# A nanobody against a HicB family antitoxin

The target was a HicB family antitoxin from a type II toxin-antitoxin system of Candidatus Shapirobacteria, possibly just one domain of the protein.

Target sequence: METKVLNYHIIITPEKLNGKTVYNAYSPTLGVADWGKTAELAISNVKEAIECHLESLNKNKEPIPVEEVSDFMIAYTSVSLTSKHTPDFI

Starting nanobody: QVQLVESGGRLVQTGGSLRLSCAASGDTSGVFIRGWFRQAPGKEREFVAAIILSSGRTYYADSVAGRFTISRDNAKNTVALQMNSLKPEDTAIYYCAAGARTSRGRADTYWGQGTQVTVSS

Structure prediction before any mutation:
């Protein structure tokens, strides 16, 4: 029996739930998400959710989506907006 | 598009029990979480309970923990809320909810029409 290590990018988004901030952790490659009271807990919970999802795919003999390290880059850019009226920022 | 239909809301006495059900239909492929919210007259909608569909992990609002139980039947695409030890404060319209990610990765929430639960003293 051989263990494979798979790496997935996780997007963390703060949300409000009953007036309290919680954190959503989401794998865009797998479409799996979970929550946590902290970002750290959200990551731990989504790891479990991912493991369950992958086990199900494997048991059903479905392909396992994988990521390559170079598939994701995060960049930051600034733009200027000039307008006569205050835009509706959402 | 996901359509959600709640059922099971009715009048019960304090201390009683009630089971709500929620059926989902349409394209549910992106749904990762199902849950229940409630809204009492004059109050904002509040979170009650949720279940993560891949892992089965459950979450509860403090006000219902130990009294309510969320469960799922993935084969029937249904979620249930077992409500025990009901109090007048539990009176509200209960909404089934589903959280999904779109192909662009944005989170969307889908809502049912609601089912009225009334707990008499």
């Amino acid at each position: 029996m051989e263990t494979k290590v798979l790496n997935y990018h996780i997007i963390i988004t703060p949300e409000k739930l009953n007036g309290k901030t919680v954190y959503n952790a989401y794998s865009p490659t797998l479409g799996v998400a979970d929550w946590g009271k902290t970002a750290e807990l959200a990551i731990s919970n989504v790891k479990e959710a991912i493991e369950c999802h992958l086990e199900s795919l494997n048991k059903n003999k479905e392909p396992i989506p994988v990521e390559e390290v170079s598939d994701f880059m995060i960049a930051y850019t600034s733009v200027s907006l000039t307008s006569k009226h205050t835009p509706d920022f959402i | 598009q996901v359509q959600l239909v709640e059922s099971g809301g009715r009048l019960v006495q304090t201390g009683g029990s009630l089971r709500l059900s929620c059926a989902a239909s349409g394209d549910t492929s992106g749904v990762f979480i199902r849950g229940w919210f409630r809204q009492a007259p004059g109050k904002e909608r509040e979170f009650v309970a949720a279940i993560i569909l891949s892992s089965g992990r459950t979450y509860y609002a403090d006000s219902v923990a130990g009294r309510f139980t969320i469960s799922r039947d993935n084969a029937k695409n249904t979620v249930a809320l077992q409500m025990n030890s009901l109090k007048p404060e539990d009176t509200a319209i209960y909404y089934c909810a589903a959280g999904a990610r779109t192909s662009r990765g944005r989170a969307d929430t889908y809502w049912g029409q609601g089912t009225q639960v009334t707990v008499s003293s």

The site comprised strands bearing the target's Tyr26, Asp34 and Trp35, a helix bearing Asn45, Glu48 and Ala49, and nearby loops. All structures and binding outcomes here were computed, and none was checked by experiment. Numbering is sequential along each chain, without an antibody scheme. Mutations were always in the nanobody, and the starting design served as the initial lead.

## The strands and the adjoining helix

The first variant changed isoleucine 33 to valine, serine 55 to leucine and arginine 101 to lysine. The original residues touched the target's Trp35, Ala49, and Asn24 and Tyr26, respectively. The predicted effect on binding was detrimental, and the starting design stayed. No reliable pose emerged to show which mutation mattered.

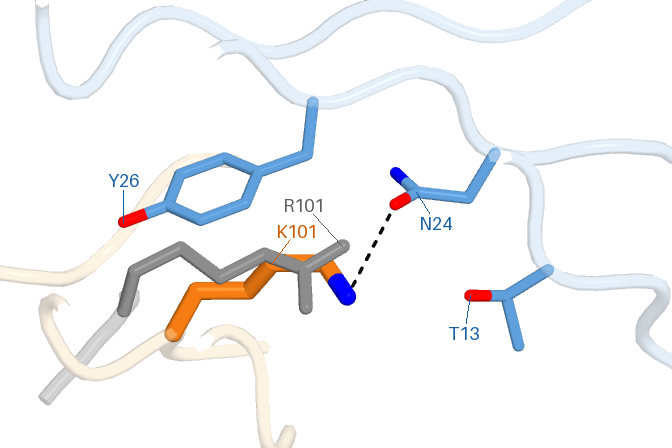
Arginine 101 to lysine near the target's Thr13, Asn24 and Tyr26, with the old side chain gray, the new one orange and target residues blue. Dashes in these pictures mark polar contacts in a single prediction; the discussion ignores those that don't recur across predictions.

Next came serine 54 to alanine and serine 103 to methionine. Ser54, in CDR2, had hydrogen-bonded to the backbone of the target's Ala49, while Ser103 had no stable partner. The modelled association seemed to improve, and this became the current lead. Ala54 packed against Ala49, and Met103 remained unengaged. The pose shifted, bringing the binder's Ala50 onto the target's Trp35 while Phe32 left the target's Ala33 and Arg101 left its Asn24. A methyl group plausibly suited the helix, though neither mutation was tested alone here.

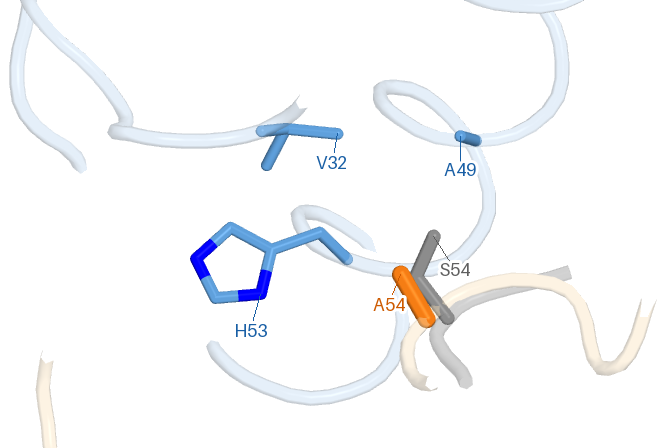
Serine 54 to alanine beside the target's Val32, Ala49 and His53.

Isoleucine 52 to arginine replaced a side chain that packed on the target's Asp34. This binder was predicted to engage far less tightly than the current lead and was dropped. It had no dependable pose. Despite the nearby acid, a long, charged side chain probably did not fit.

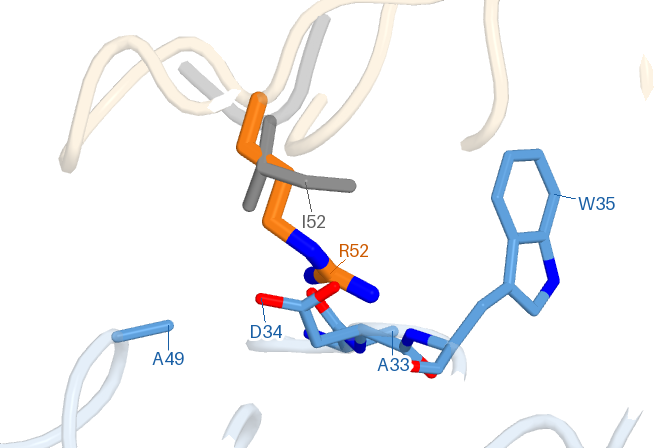
Isoleucine 52 to arginine, laid onto the earlier pose, near the target's Asp34 and Trp35.

Another variant combined phenylalanine 32 to leucine, arginine 57 to leucine and arginine 106 to glutamine. Phe32 lay on the target's Gly31, Val32 and His53, Arg57 formed salt bridges with its Asp34 and Glu48, and Arg106 had no steady contact. The computed effect was strongly detrimental, so the lead stood. No convincing pose remained, and leucine's inability to pair with the acids was one possible cause.

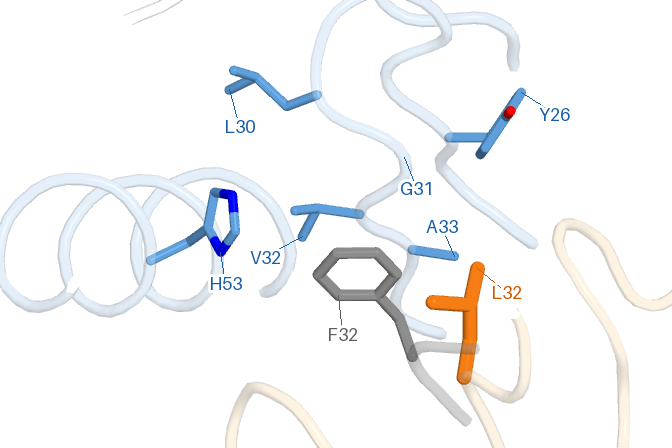
Phenylalanine 32 to leucine near the target's Gly31, Val32 and His53.

Alanine 54 to methionine, arginine 57 to asparagine and arginine 101 to phenylalanine followed. Ala54 touched the target's Ala49, Arg57 held its two acids, and Arg101 hydrogen-bonded to its Thr13 and packed on Tyr26. The predicted association deteriorated sharply, and the variant was discarded. With no trustworthy pose, crowding at the helix and the loss of two positive charges were both plausible reasons.

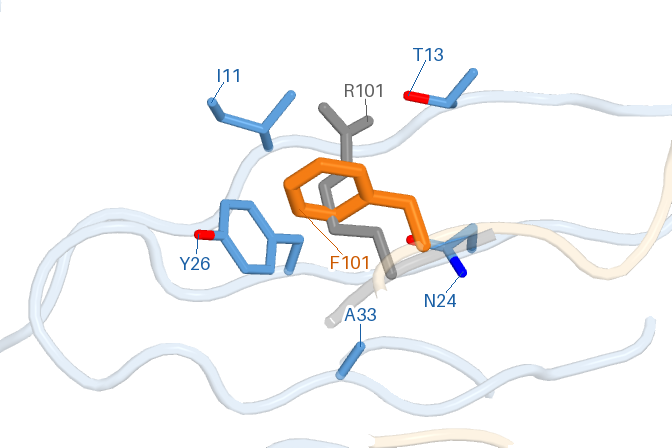
Arginine 101 to phenylalanine near the target's Thr13 and Tyr26.

## The face around the target's Tyr26 and Trp35

The next variant carried phenylalanine 32 to proline, isoleucine 33 to arginine and glycine 105 to asparagine. In CDR1, Phe32 contacted the target's Gly31, Val32 and His53, and Ile33 its Trp35. Gly105 had no regular partner. This binder was predicted to engage more tightly and became the current lead. Pro32 packed on the target's Tyr26 and Ala33, and Asn105 grazed its Ile90. Arg33 hydrogen-bonded to the target's Asn24 and the backbone of Ala25 and Asp34, although the binder's Ala54 and Ser55 left the helix. Arginine's reach and multiple donors may have suited these strands, but its share of the gain was not isolated.

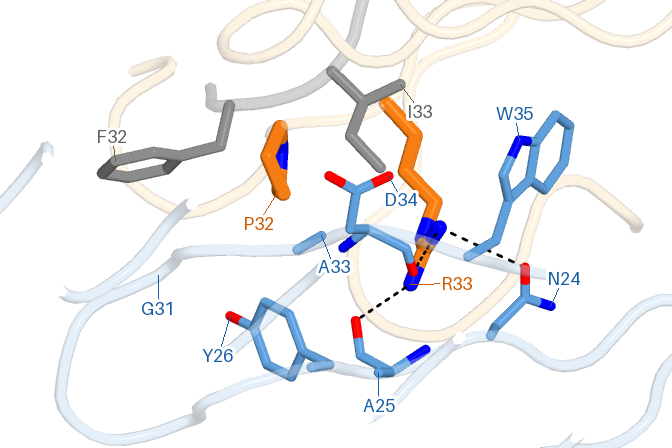
Isoleucine 33 to arginine and phenylalanine 32 to proline near the target's Asn24, Tyr26 and Asp34.

Arginine 57 to histidine, tyrosine 59 to aspartate and arginine 101 to tyrosine came together. Arg57 bridged the target's Asp34 and Glu48, Tyr59 packed on its Leu17, Val22 and Trp35, and Arg101 on its Ile11 and Tyr26. The predicted effect was severely detrimental, leaving the lead unchanged. No pose was credible. Removing positive charge and adding an acid near Asp34 may have been repulsive.

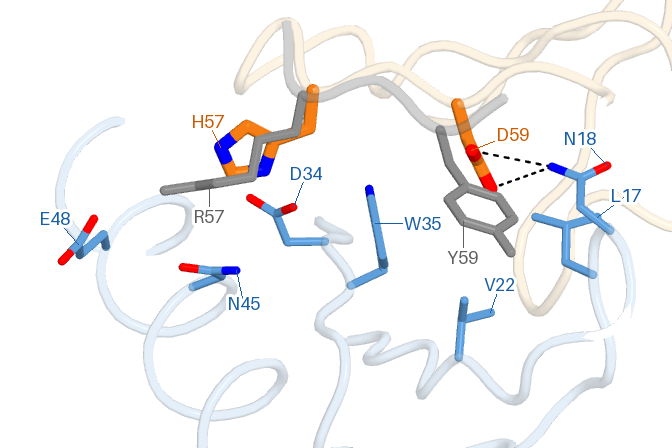
Arginine 57 to histidine and tyrosine 59 to aspartate near the target's Asp34, Trp35 and Glu48.

Arginine 101 to asparagine alone altered the CDR3 residue lying on the target's Ile11 and Tyr26. The modelled association seemed to deteriorate, so arginine stayed. Asn101 hydrogen-bonded to the target's Thr13 but lost both packing contacts, suggesting that a short amide could not replace arginine's long side chain.

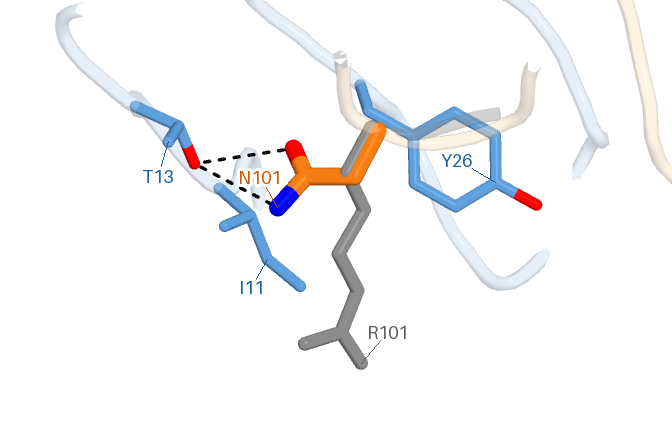
Arginine 101 to asparagine near the target's Ile11, Thr13 and Tyr26.

Proline 32 to arginine, isoleucine 52 to threonine and arginine 57 to asparagine were then combined. Pro32 rested on the target's Tyr26 and Ala33, Ile52 on its Asp34, and Arg57 paired with Asp34 and Glu48. This binder was expected to engage much less tightly than the current lead and was set aside. It lacked a reliable pose, perhaps because both CDR2 mutations removed support around Asp34.

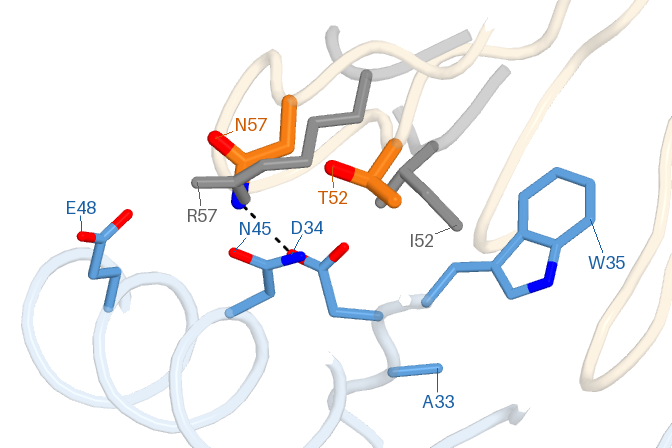
Arginine 57 to asparagine and isoleucine 52 to threonine near the target's Asp34 and Glu48.

The following variant had proline 32 to tyrosine, serine 55 to glycine and glycine 99 to threonine. Pro32 touched the target's Tyr26 and Ala33, Ser55 hydrogen-bonded to its Asp34, and Gly99 had no steady partner. The computed effect was favorable, making this the current lead. Tyr32 kept proline's partners, Gly55 brushed the target's Cys52, and Thr99 stayed unengaged. In a shifted pose, Arg33 traded several contacts for a salt bridge with the target's Glu15 and packing on its Trp35, which the framework's Phe47 also contacted. This rearrangement may have accounted for the gain, which could not be assigned to one mutation.

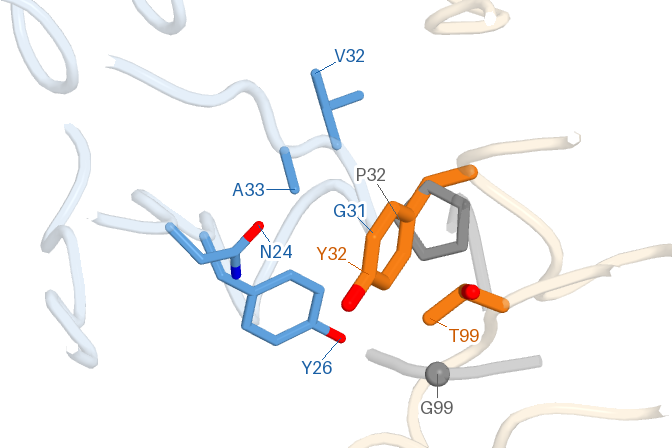
Proline 32 to tyrosine and glycine 99 to threonine, with the target's Tyr26 and Ala33.

Arginine 33 to lysine was paired with arginine 101 to phenylalanine. Arg33 engaged the target's Glu15, Asn24 and Trp35, and Arg101 its Tyr26. The predicted association deteriorated markedly, and both arginines were kept. Lys33 retained only the Trp35 packing, while Phe101 lay on the target's Tyr26 and Ala33, and the binder's Tyr32 lost Tyr26. Lysine apparently could not reproduce arginine's polar contacts, though phenylalanine may also have disturbed Tyr32.

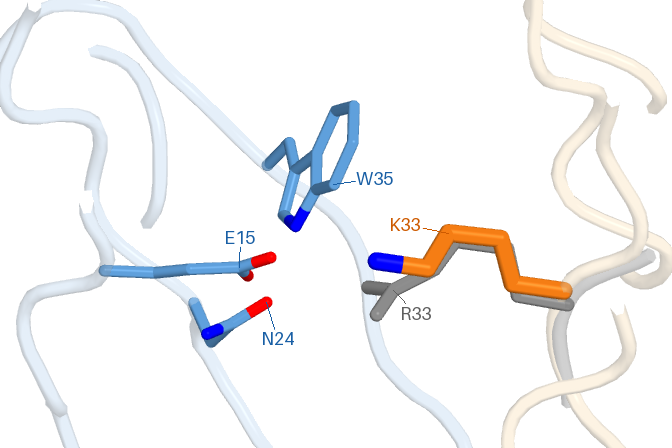
Arginine 33 to lysine near the target's Glu15, Asn24 and Trp35.

## CDR2 and the target's Asp34

Alanine 50 to isoleucine, arginine 57 to phenylalanine and arginine 101 to lysine came next. Ala50 packed on the target's Trp35, Arg57 contacted its Asp34, Asn45 and Glu48, and Arg101 its Tyr26. This binder was predicted to engage far less tightly and was not kept. No pose was dependable. Extra bulk against Trp35 or the missing salt bridges could have been responsible.

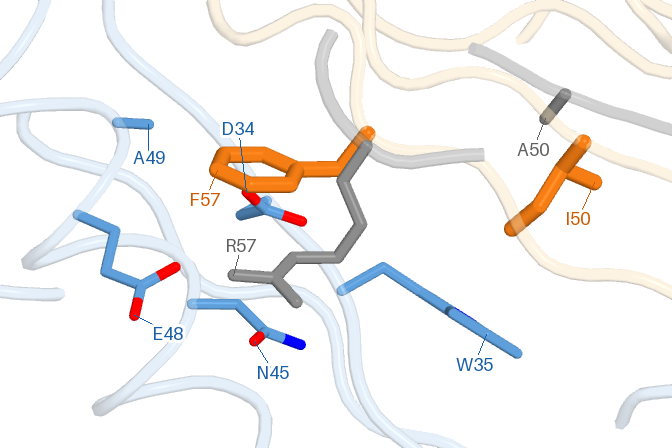
Arginine 57 to phenylalanine and alanine 50 to isoleucine near the target's Asp34, Trp35 and Glu48.

Tyrosine 59 to leucine replaced a residue that packed on the target's Asp34 and Trp35 and hydrogen-bonded to Asp34 and the Trp35 backbone. The computed effect was strongly detrimental, so tyrosine stayed. This one mutation left no convincing pose, suggesting that the ring, the hydroxyl or both were needed.

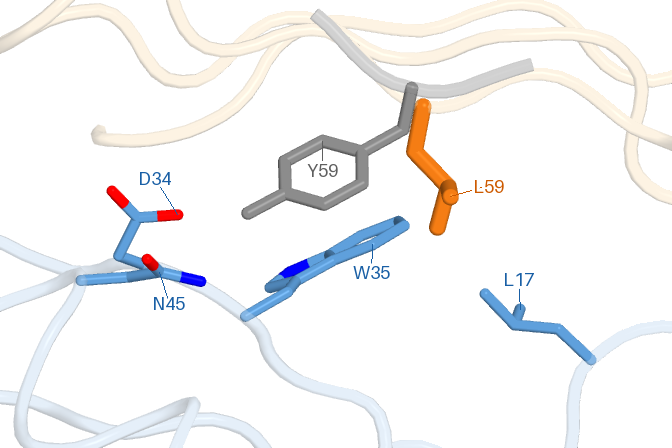
Tyrosine 59 to leucine near the target's Asp34 and Trp35.

Alanine 54 to tyrosine accompanied arginine 57 to lysine. Ala54 sat against the target's Val32 and Ala49, and Arg57 held its Asp34, Asn45 and Glu48. The modelled association seemed to deteriorate greatly, and the lead stood. The nanobody adopted a different pose, with Tyr54 on the target's Tyr26 and Ala33 and Lys57 on its Thr29. Either the ring was too large for the helix contact, or lysine could not hold arginine's network, or both, as far as one could infer.

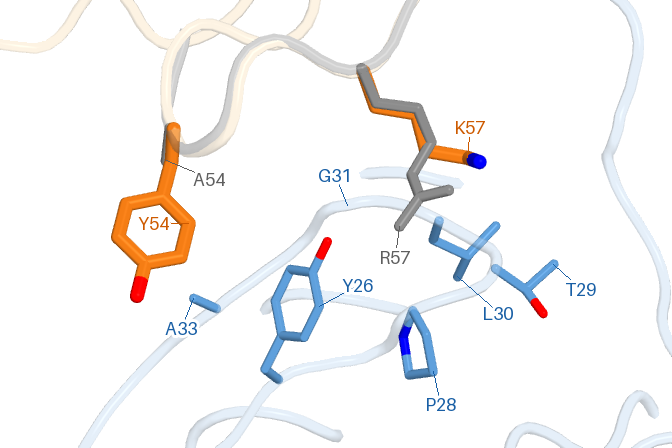
Arginine 57 to lysine and alanine 54 to tyrosine near the target's Tyr26, Thr29 and Ala33, with the old binder laid onto the new pose.

## CDR3 and the rim of the site

Methionine 103 to serine restored the starting residue at a position without steady target contact. This binder was predicted to engage more tightly and became the current lead. Ser103 had no stable partner either, so the contacts did not explain the gain.

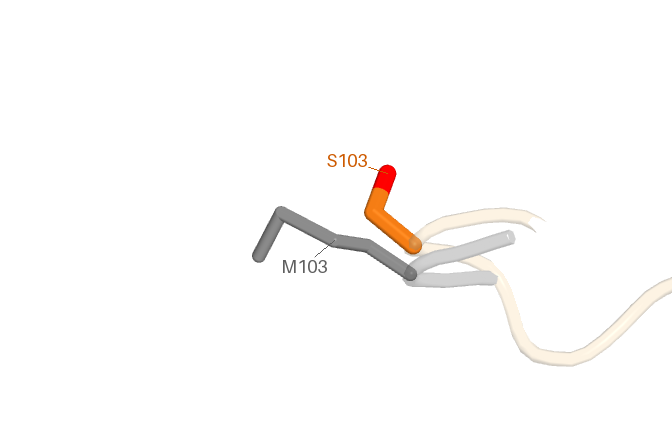
Methionine 103 to serine, with no target residue close enough to be drawn.

Glycine 55 to asparagine, arginine 101 to leucine and arginine 104 to tyrosine were made together. Gly55 grazed the target's Cys52, Arg101 packed on its Tyr26, and Arg104 brushed its Ile90. The predicted effect was severely detrimental, and the lead was retained. Asn55 hydrogen-bonded to the target's Asp34 and packed on Ala49, Leu101 kept Tyr26, and Tyr104 had no steady contact. However, the binder's Ala54 lost both its partners and Tyr32 left Tyr26, so the new side chains may have displaced useful neighbours.

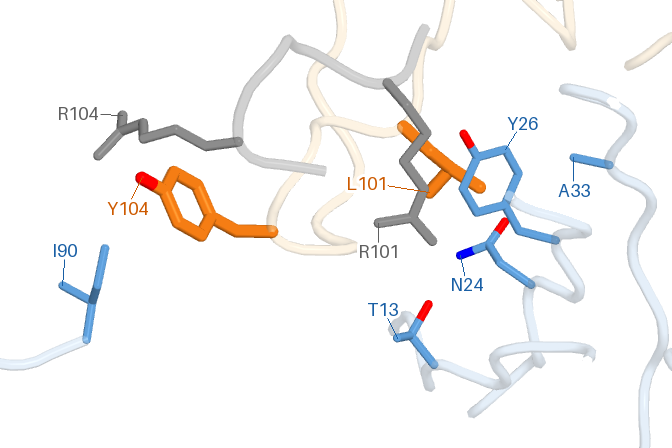
Arginine 101 to leucine and arginine 104 to tyrosine near the target's Tyr26 and Ile90.

## What the target wanted

The best design was the variant that restored Ser103. It differed from the start by Tyr32, Arg33, Ala54, Gly55, Thr99 and Asn105, and was predicted to bind far better, with a confidently modelled interface.

Final nanobody: QVQLVESGGRLVQTGGSLRLSCAASGDTSGVYRRGWFRQAPGKEREFVAAIILAGGRTYYADSVAGRFTISRDNAKNTVALQMNSLKPEDTAIYYCAATARTSRNRADTYWGQGTQVTVSS

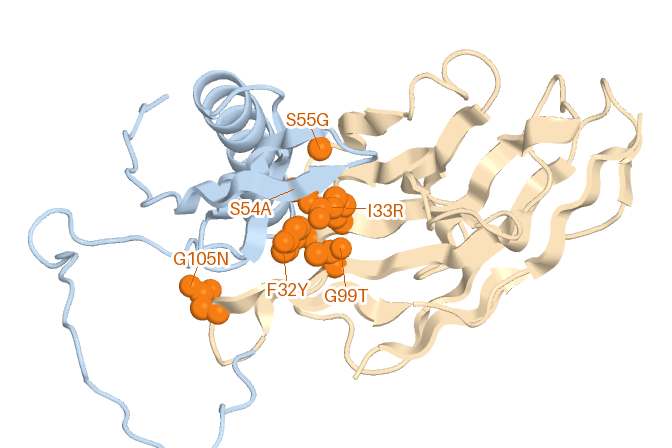
The whole final complex, with the target pale blue, the binder pale orange and side chains differing from the start as orange spheres.

The predictions favored binder arginines at 33, for the target's Glu15 and Asn24, and at 57, for its Asp34, Asn45 and Glu48. Every variant replacing these arginines fared much worse, even with lysine, although each carried other mutations. The binder's Phe47, Ala50 and Tyr59 covered the target's Trp35, while Tyr32 and Arg101 shared its Tyr26. The modelled leads also kept a nonpolar isoleucine at 52 and small residues at 54 and 55, beside the helix.

Single mutations gave the clearest predicted warnings: avoid arginine at 52, leucine at 59, asparagine at 101 and methionine at 103. More tentatively, the predictions argued against bulk at 50, 54 and 55, and against giving up the salt bridges to the target's acids.